Side-chain swaps in a nanobody against homogentisate 1,2-dioxygenase

The target is homogentisate 1,2-dioxygenase from Sphingomonadales.

Target sequence: MLLTALALTIAVPQCRTYDVRLPAPLAGWTRTAGALDTGGAVTLHAGRDGALSTTVRIRKAGTYGIALSEPGWIDLAPARGKALESVAHGHGPECTTIRKIVRYKLRPGTYRVTVNKLKATRARLMLVRY

Starting nanobody, numbered sequentially rather than by an antibody scheme: EVQLVESGGGVVQPGGSLRLSCAASGFTFENYWMHWYRQAAGIERELIARIYSSGTTSFVDSVKGRFTISRDNSENTMYLQMNSLRAEDTGLYYCAKDDLISKGRDEEIWGQGTLVTVSS

Predicted structure:
């Protein structure tokens, strides 16, 4: 008795939806904000040099993330001083518009956030509190 | 040195199909997210498709259902299958290696692009 070969069909995984079921610290990503804060994501425009900047106020000491929707270099510095070293960085979750998150240990104060090497004319940013 | 070389572009009629290739070298290909971007004349480069290192795929709405992205990790090659092409799909198509975040200041690396022209 001759057995015919059975072809296996393997479904290719595909993102069906985006930015849904975000982890709690990232839940604000789908909300529109007017400034960089934890409550939602702000859209900022890059200059012709591929750079943007904004400020953020930190009210409580802790570990914070800067989430970014585009490839780019994130730097965070106190209002006066040099850029801080990040404590961690990683991709955003799969099937989200979060490209990367860079984490910093911060004291209360006002900080400058800059993003460089942007290829896009706009980028979305959010402050994440851990 | 990281290198990405796109190929497979050309002139095609509306409704036609093309398959683009991206040959990669200089990095551990299987560990990276890979992307396709396109750029029409006079507008900014647009991300259109992503394939995660897990193999999961992602598309912008304008190409969803018409385009398929795949990777062959043994050949260090990514593909974009484009079906049901439209005039608005005309542009330069770039493959890109995602910026590796484990090193802090990683950069997204791009190929030189391959031209796709959809015209009757």

Every structure and outcome here is computed, and none is measured.

Round 1 swaps the binder's Phe59 to Tyr in CDR2 and Asp98 to Ser in CDR3. Predicted binding is far weaker than for the starting design, which remains the reference, the best design so far. Phe59 rests against the target's Gln14, while Asp98 hydrogen-bonds to target His91 and forms a salt bridge with target Arg99. Serine gives up that charge, but the variant cannot be placed reliably, and neither swap can be blamed alone.

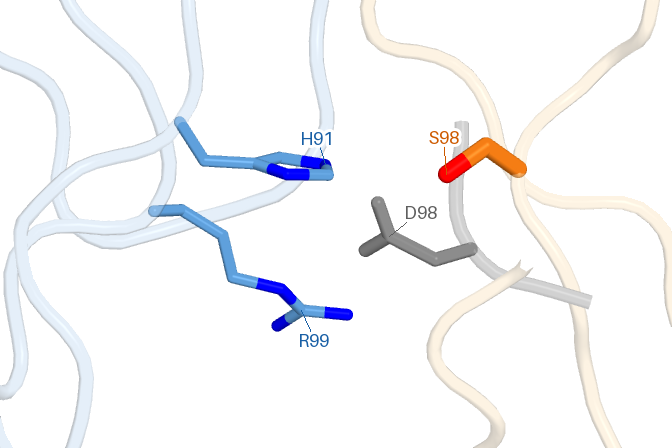
Asp98 to Ser overlaid on the reference pose near target His91 and Arg99, with the old side chain gray, the new one orange and target residues blue. These views use one predicted model apiece and draw its polar contacts as dashes; the text counts only contacts that most of the models share.

Round 2 swaps Ile101 to His and Arg105 to Ile, both in CDR3. Predicted binding is essentially unchanged, so the reference stays. Position 101 keeps its hydrogen bond to target His89, which uses the binder's backbone. Ile105 lies against target Trp73 as arginine does, but loses the salt bridge to target Asp75. A new contact between binder Leu100 and target His89 may offset that loss.

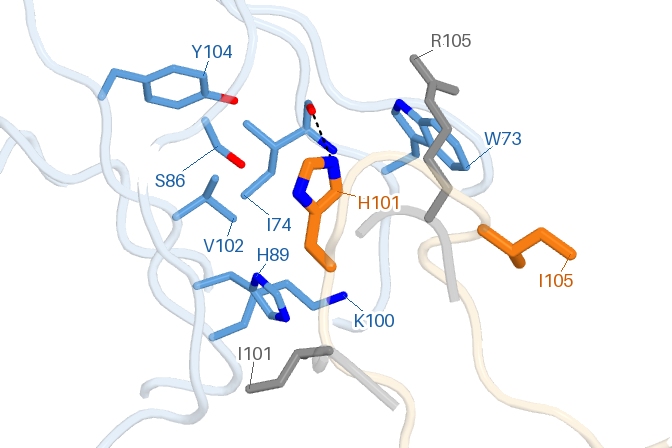
Ile101 to His and Arg105 to Ile, with target Trp73, His89 and Lys100.

Round 3 pairs Asp98 to Lys with Arg105 to Tyr, and the variant ranks far lower. These swaps remove the binder's charge partners for target Arg99 and Asp75. Lysine could also repel Arg99, though there is no dependable model of the complex to confirm it.

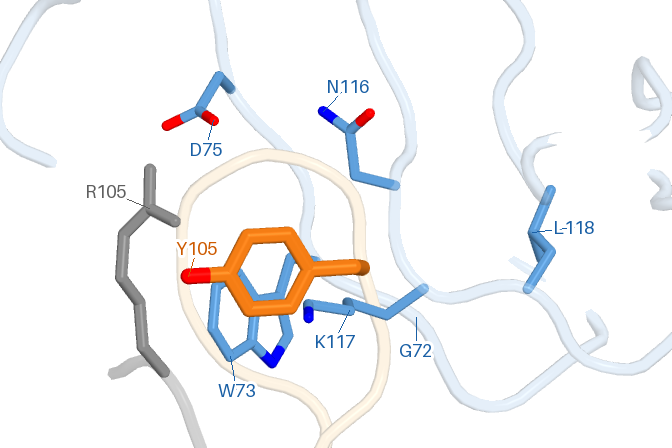
Arg105 to Tyr overlaid on the reference pose, near target Trp73 and Asp75.

In round 4, the swaps are Tyr52 to Arg in CDR2 and Arg105 to Lys. Predicted affinity decreases sharply, leaving the binding geometry uncertain. In the reference, Tyr52 lies against target Glu94 and hydrogen-bonds to the backbone of target Cys95. Lysine preserves the charge at 105, so replacing the rigid tyrosine ring is plausibly the more disruptive change.

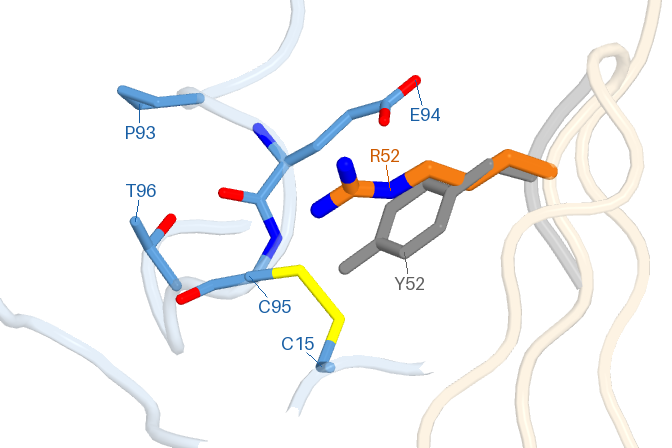
Tyr52 to Arg overlaid on the reference pose, near target Glu94 and Cys95.

Round 5 swaps Arg50 to Ala in CDR2 and Asp99 to Lys in CDR3. The modelled interaction gets much weaker, and no clear pose emerges. Binder Arg50 sits close to target Arg99, so alanine might be expected to relieve repulsion. Binder Asp99 has no steady target contact, but reversing its charge may be costly near a basic patch.

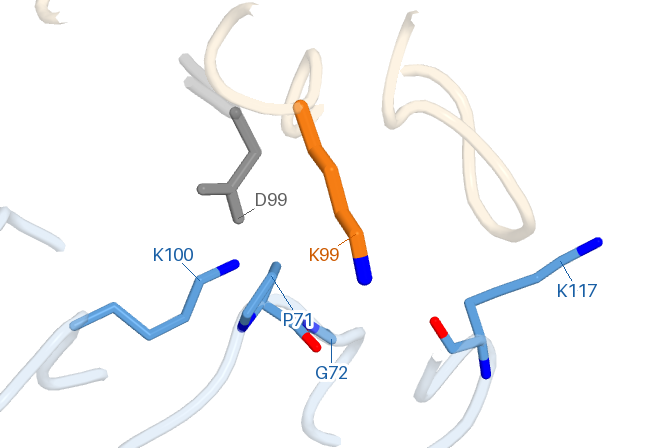
Asp99 to Lys overlaid on the reference pose, with target Pro71, Gly72 and Lys100.

Round 6 combines Asp99 to Ser with Glu108 to Gln, both in CDR3. Predicted binding is greatly reduced. Glu108 forms a salt bridge with target Arg99 that neutral glutamine cannot reproduce. Removing two acids together may lessen attraction to the target, although the new contacts are unresolved.

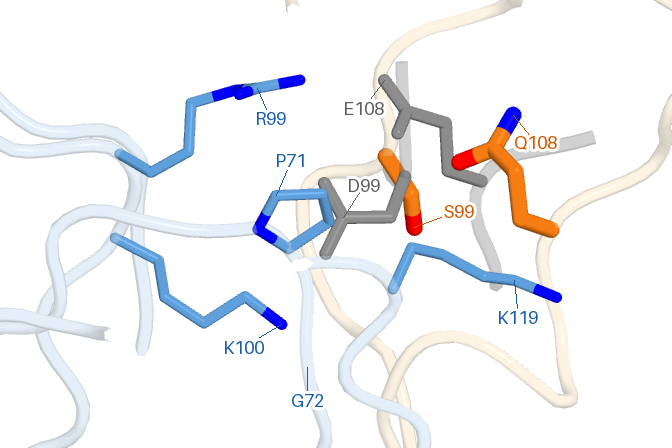
Asp99 to Ser and Glu108 to Gln overlaid on the reference pose, near target Arg99 and Lys100.

With Asp98 to Tyr and Ile101 to Val, round 7 ranks far below the reference. Valine could in principle keep the backbone bond to target His89, whereas tyrosine puts a bulky ring where a short acid meets target His91 and Arg99. Crowding is possible, but the model is too uncertain to show it.

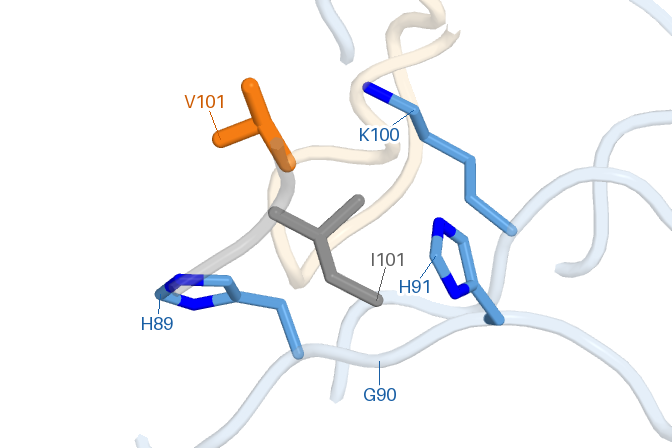
Ile101 to Val overlaid on the reference pose, beside target His89, Gly90 and His91.

Round 8 swaps Tyr52 to Leu and Arg105 to Ala. Predicted binding is much weaker, with no settled arrangement of the chains. Leucine has no hydroxyl to offer the backbone of target Cys95, and alanine has neither the reach to cover target Trp73 nor a charge for Asp75. Either loss could matter.

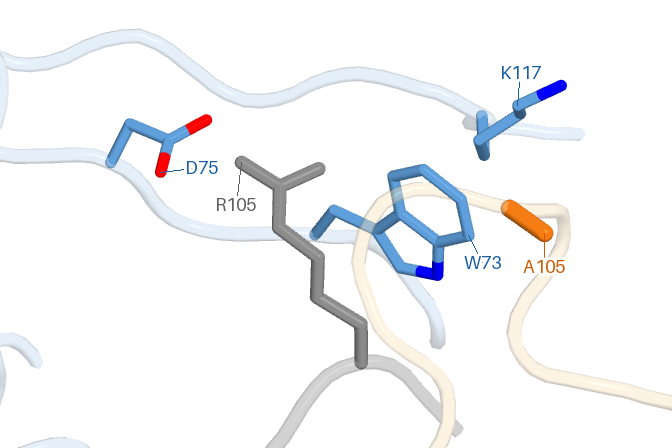
Arg105 to Ala overlaid on the reference pose, with target Trp73, Asp75 and Lys117.

Round 9 tries Tyr52 to Arg alongside Phe59 to Trp. Predicted affinity decreases steeply, and the starting design is still the reference. Tryptophan enlarges the ring that meets target Gln14, while arginine removes the ring beside target Glu94. The new contacts cannot be trusted, but offering that acid a positive partner is evidently not enough in this pairing.

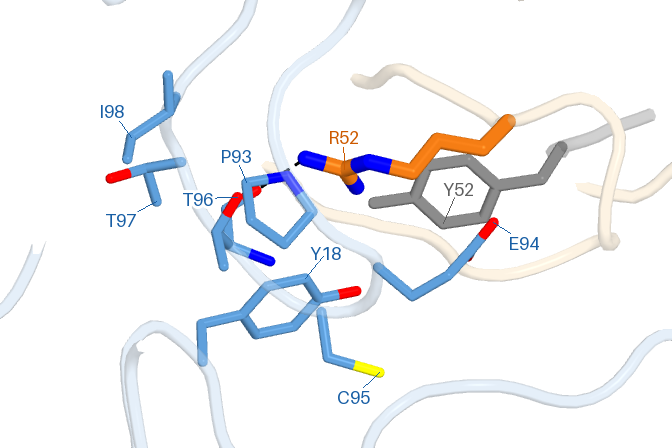
Tyr52 to Arg among target Tyr18, Pro93, Glu94 and Cys95.

Round 10 swaps Thr56 to Val in CDR2 and Ile101 to Asp. Predicted binding is stronger, and both swaps enter the reference. Threonine touches target Pro13 and Gln14; valine, similar in size but nonpolar, keeps the Pro13 contact and may suit that hydrocarbon ring. Asp101 retains the backbone bond to target His89.

Elsewhere in CDR3, binder Leu100 now meets target His89, the Gly104 backbone bonds to target Lys100, and Asp106 bonds to the backbone of target Gly72. These gains may outweigh the loss of the salt bridge from Glu108 to target Arg99, though neither swap earns the credit alone.

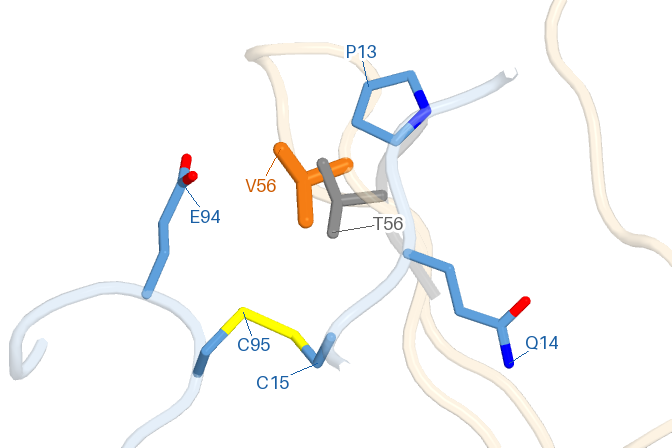
Thr56 to Val beside target Pro13, Gln14 and Glu94.

In round 11, the swaps are Trp33 to Lys in CDR1 and Phe59 to Tyr. The variant ranks higher and becomes the reference. Lys33 lies against target His91 as tryptophan does, despite bringing a like charge near target Arg99, and Tyr59 keeps the contact with target Gln14.

Binder Val56 gains contact with target Glu94, and Ser58 with target Cys15. Meanwhile, Ser58 loses its hydrogen bond to target Tyr18, and Asp106 its packing against target Lys100. These mixed changes do not clearly explain the gain.

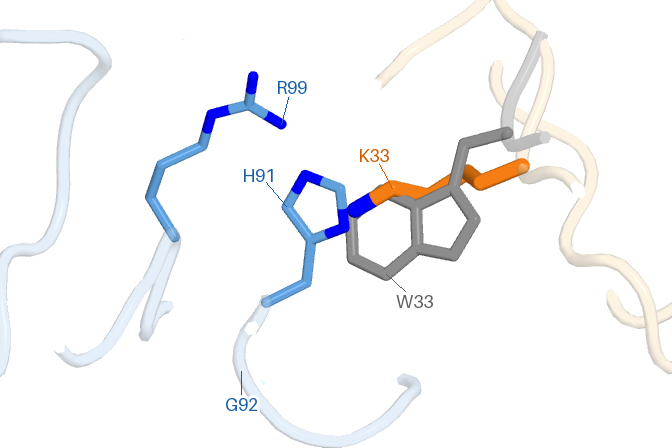
Trp33 to Lys near target His91, Gly92 and Arg99.

Round 12 combines Thr57 to Ala in CDR2 with Asp101 to Leu. The modelled interaction gets far weaker, and the pose becomes unreliable. Thr57 pairs its backbone with those of target Pro13 and Cys15, and its hydroxyl also bonds to the Pro13 backbone. Alanine lacks that hydroxyl, while leucine removes a charge near target His89; either could unsettle its loop.

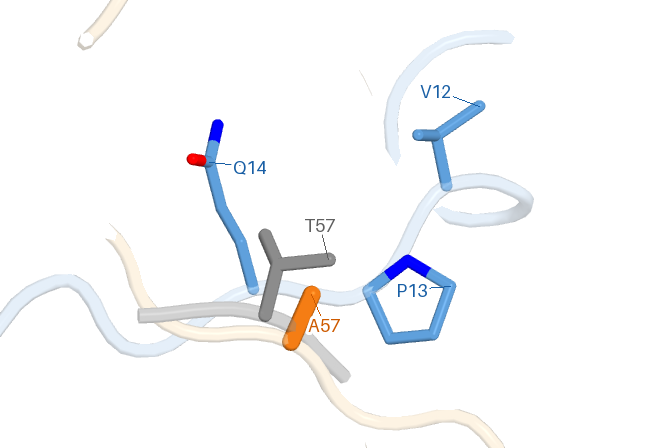
Thr57 to Ala beside target Val12, Pro13 and Gln14.

Round 13 swaps neighbours in CDR2, Val56 to Gln and Ser58 to Asn. Predicted binding is sharply reduced. Val56 fits against target Pro13 and Glu94, and Ser58 against target Cys15. Longer polar amides may fit poorly on either side of the backbone pairing at Thr57, although no convincing pose is available to check this.

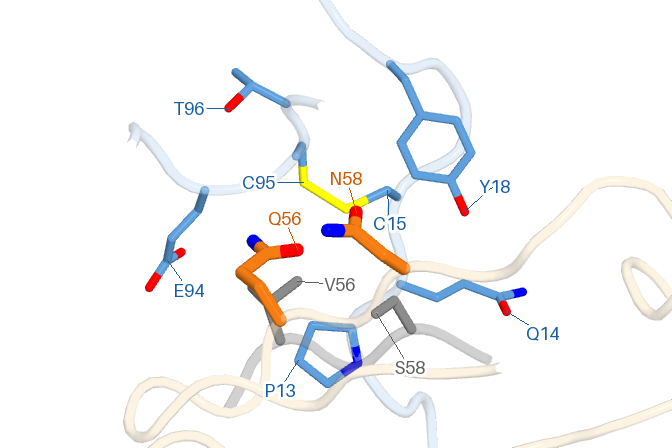
Val56 to Gln and Ser58 to Asn, with target Pro13, Cys15, Tyr18 and Glu94.

Round 14 tries Tyr59 to Trp with Asp99 to Gly. Predicted affinity decreases, so neither is kept. Tryptophan only grazes target Gln14, where tyrosine sits snugly. Position 99 stays peripheral, brushing target His91 before and both His91 and Arg99 after. Poorer packing at 59 or a more flexible CDR3 may outweigh a new contact between binder Thr57 and target Val12.

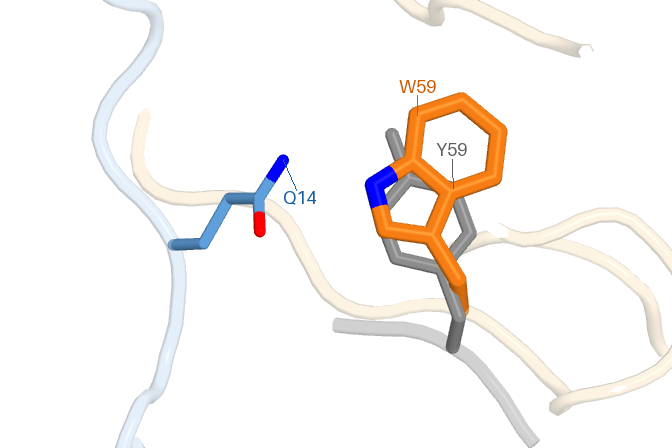
Tyr59 to Trp next to target Gln14.

Round 15 swaps Ser58 to Ala and Asp98 to Leu. Predicted binding is improved, and this variant is the new reference. Alanine keeps the contact with target Cys15, whose nonpolar side chain may suit a methyl group. Leucine gives up the hydrogen bond to target His91 and the salt bridge to Arg99, touching both only lightly, so those bonds are dispensable in this background. Binder Lys33 also no longer sits close to target Arg99, which may ease repulsion.

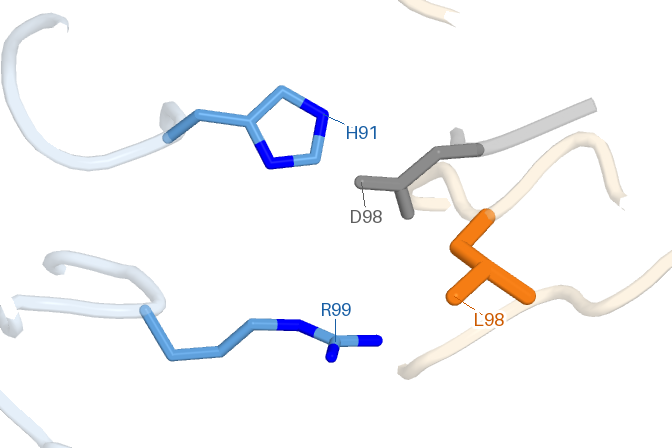
Asp98 to Leu near target His91 and Arg99.

With Leu98 to Glu and Asp101 to Leu, round 16 ranks far lower and yields no trustworthy pose. Glutamate returns an acid to the position near target His91 and Arg99, while leucine replaces the residue whose backbone bonds to target His89. Round 12 shares the swap at 101, which casts suspicion on it without isolating it.

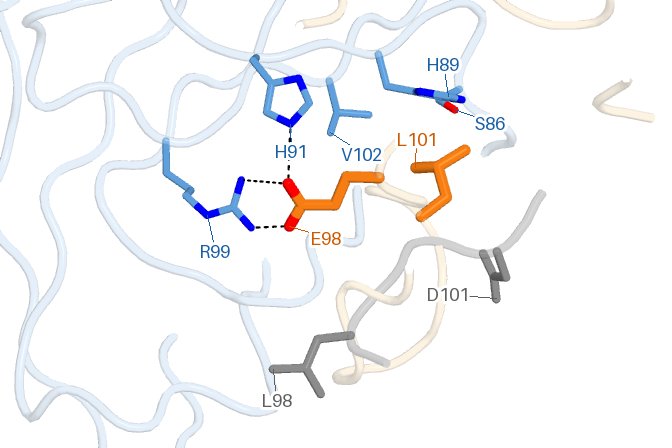
Leu98 to Glu and Asp101 to Leu, with target His89, His91 and Arg99.

Round 17 pairs Tyr52 to Lys with Val56 to Gln. Predicted binding is far weaker. In the reference, Tyr52 engages target Glu94 and Cys95, and Val56 now rests on target Pro13 and Gln14. Two flexible polar chains probably reproduce this packing poorly, though their placement is uncertain.

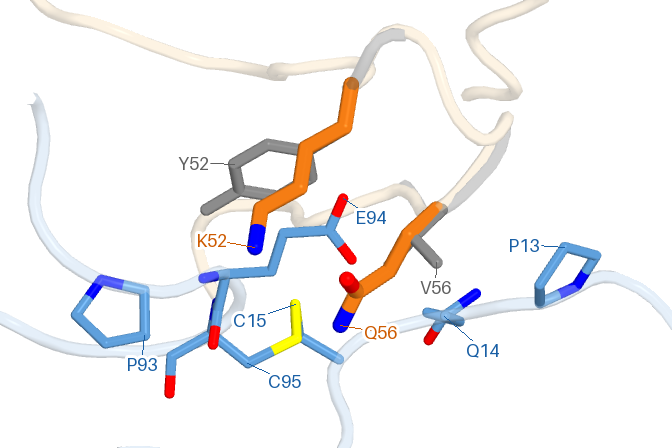
Tyr52 to Lys and Val56 to Gln overlaid on the reference pose, near target Pro13, Gln14, Glu94 and Cys95.

Round 18 swaps Tyr52 to Thr and Tyr59 to Glu. Predicted affinity decreases greatly, with no well-defined complex, and the reference stands. Threonine has a hydroxyl but is probably too short to reach the backbone of target Cys95, and glutamate offers target Gln14 no flat ring to lie against.

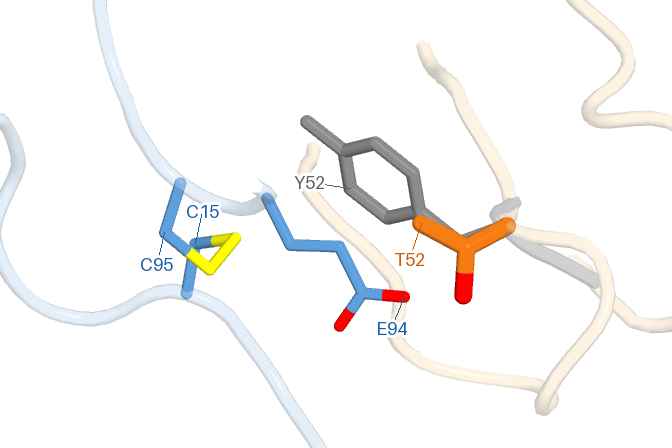
Tyr52 to Thr overlaid on the reference pose, with target Cys15, Glu94 and Cys95.

The best design overall comes from round 15 and ranks far higher than the start, with a confidently predicted interface. It carries Trp33 to Lys, Thr56 to Val, Ser58 to Ala, Phe59 to Tyr, Asp98 to Leu and Ile101 to Asp.

Final sequence: EVQLVESGGGVVQPGGSLRLSCAASGFTFENYKMHWYRQAAGIERELIARIYSSGVTAYVDSVKGRFTISRDNSENTMYLQMNSLRAEDTGLYYCAKLDLDSKGRDEEIWGQGTLVTVSS

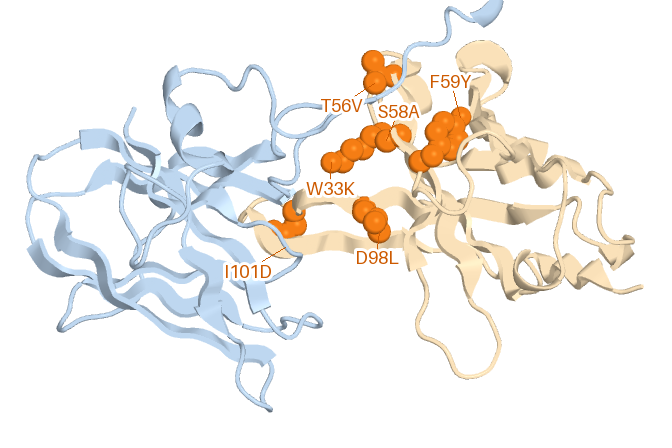
The whole final complex, with the target pale blue, the binder pale orange and side chains that differ from the start as orange spheres.

The predictions favor a binder that holds this target mainly through CDR2 and CDR3, although paired swaps make each single-position preference an inference. In CDR2, they favor tyrosine at 52 against target Glu94 and Cys95, with Ser54 also bonding to Glu94. Along target Pro13 to Cys15, they favor threonine at 57 for hydrogen bonding, compact nonpolar residues at 56 and 58, and tyrosine at 59.

In the favored CDR3, Leu100 covers target His89, Gly90, His91 and Lys100, while Asp101 and Gly104 bond through their backbones to target His89 and Lys100 respectively. Asp106 supplies the acid for target Arg99 and Lys100, and position 98 can be nonpolar. Arg105 meets target Trp73 and Asp75, though isoleucine is tolerated there alongside His101. In CDR1, lysine at 33 suffices for contact with target His91.

The predictions disfavor every variant that replaces Tyr52 or the binder's Asp99, as well as those with glutamine at 56, tryptophan at 59 or leucine at 101. Overall, they favor close packing and backbone hydrogen bonds over keeping every salt bridge.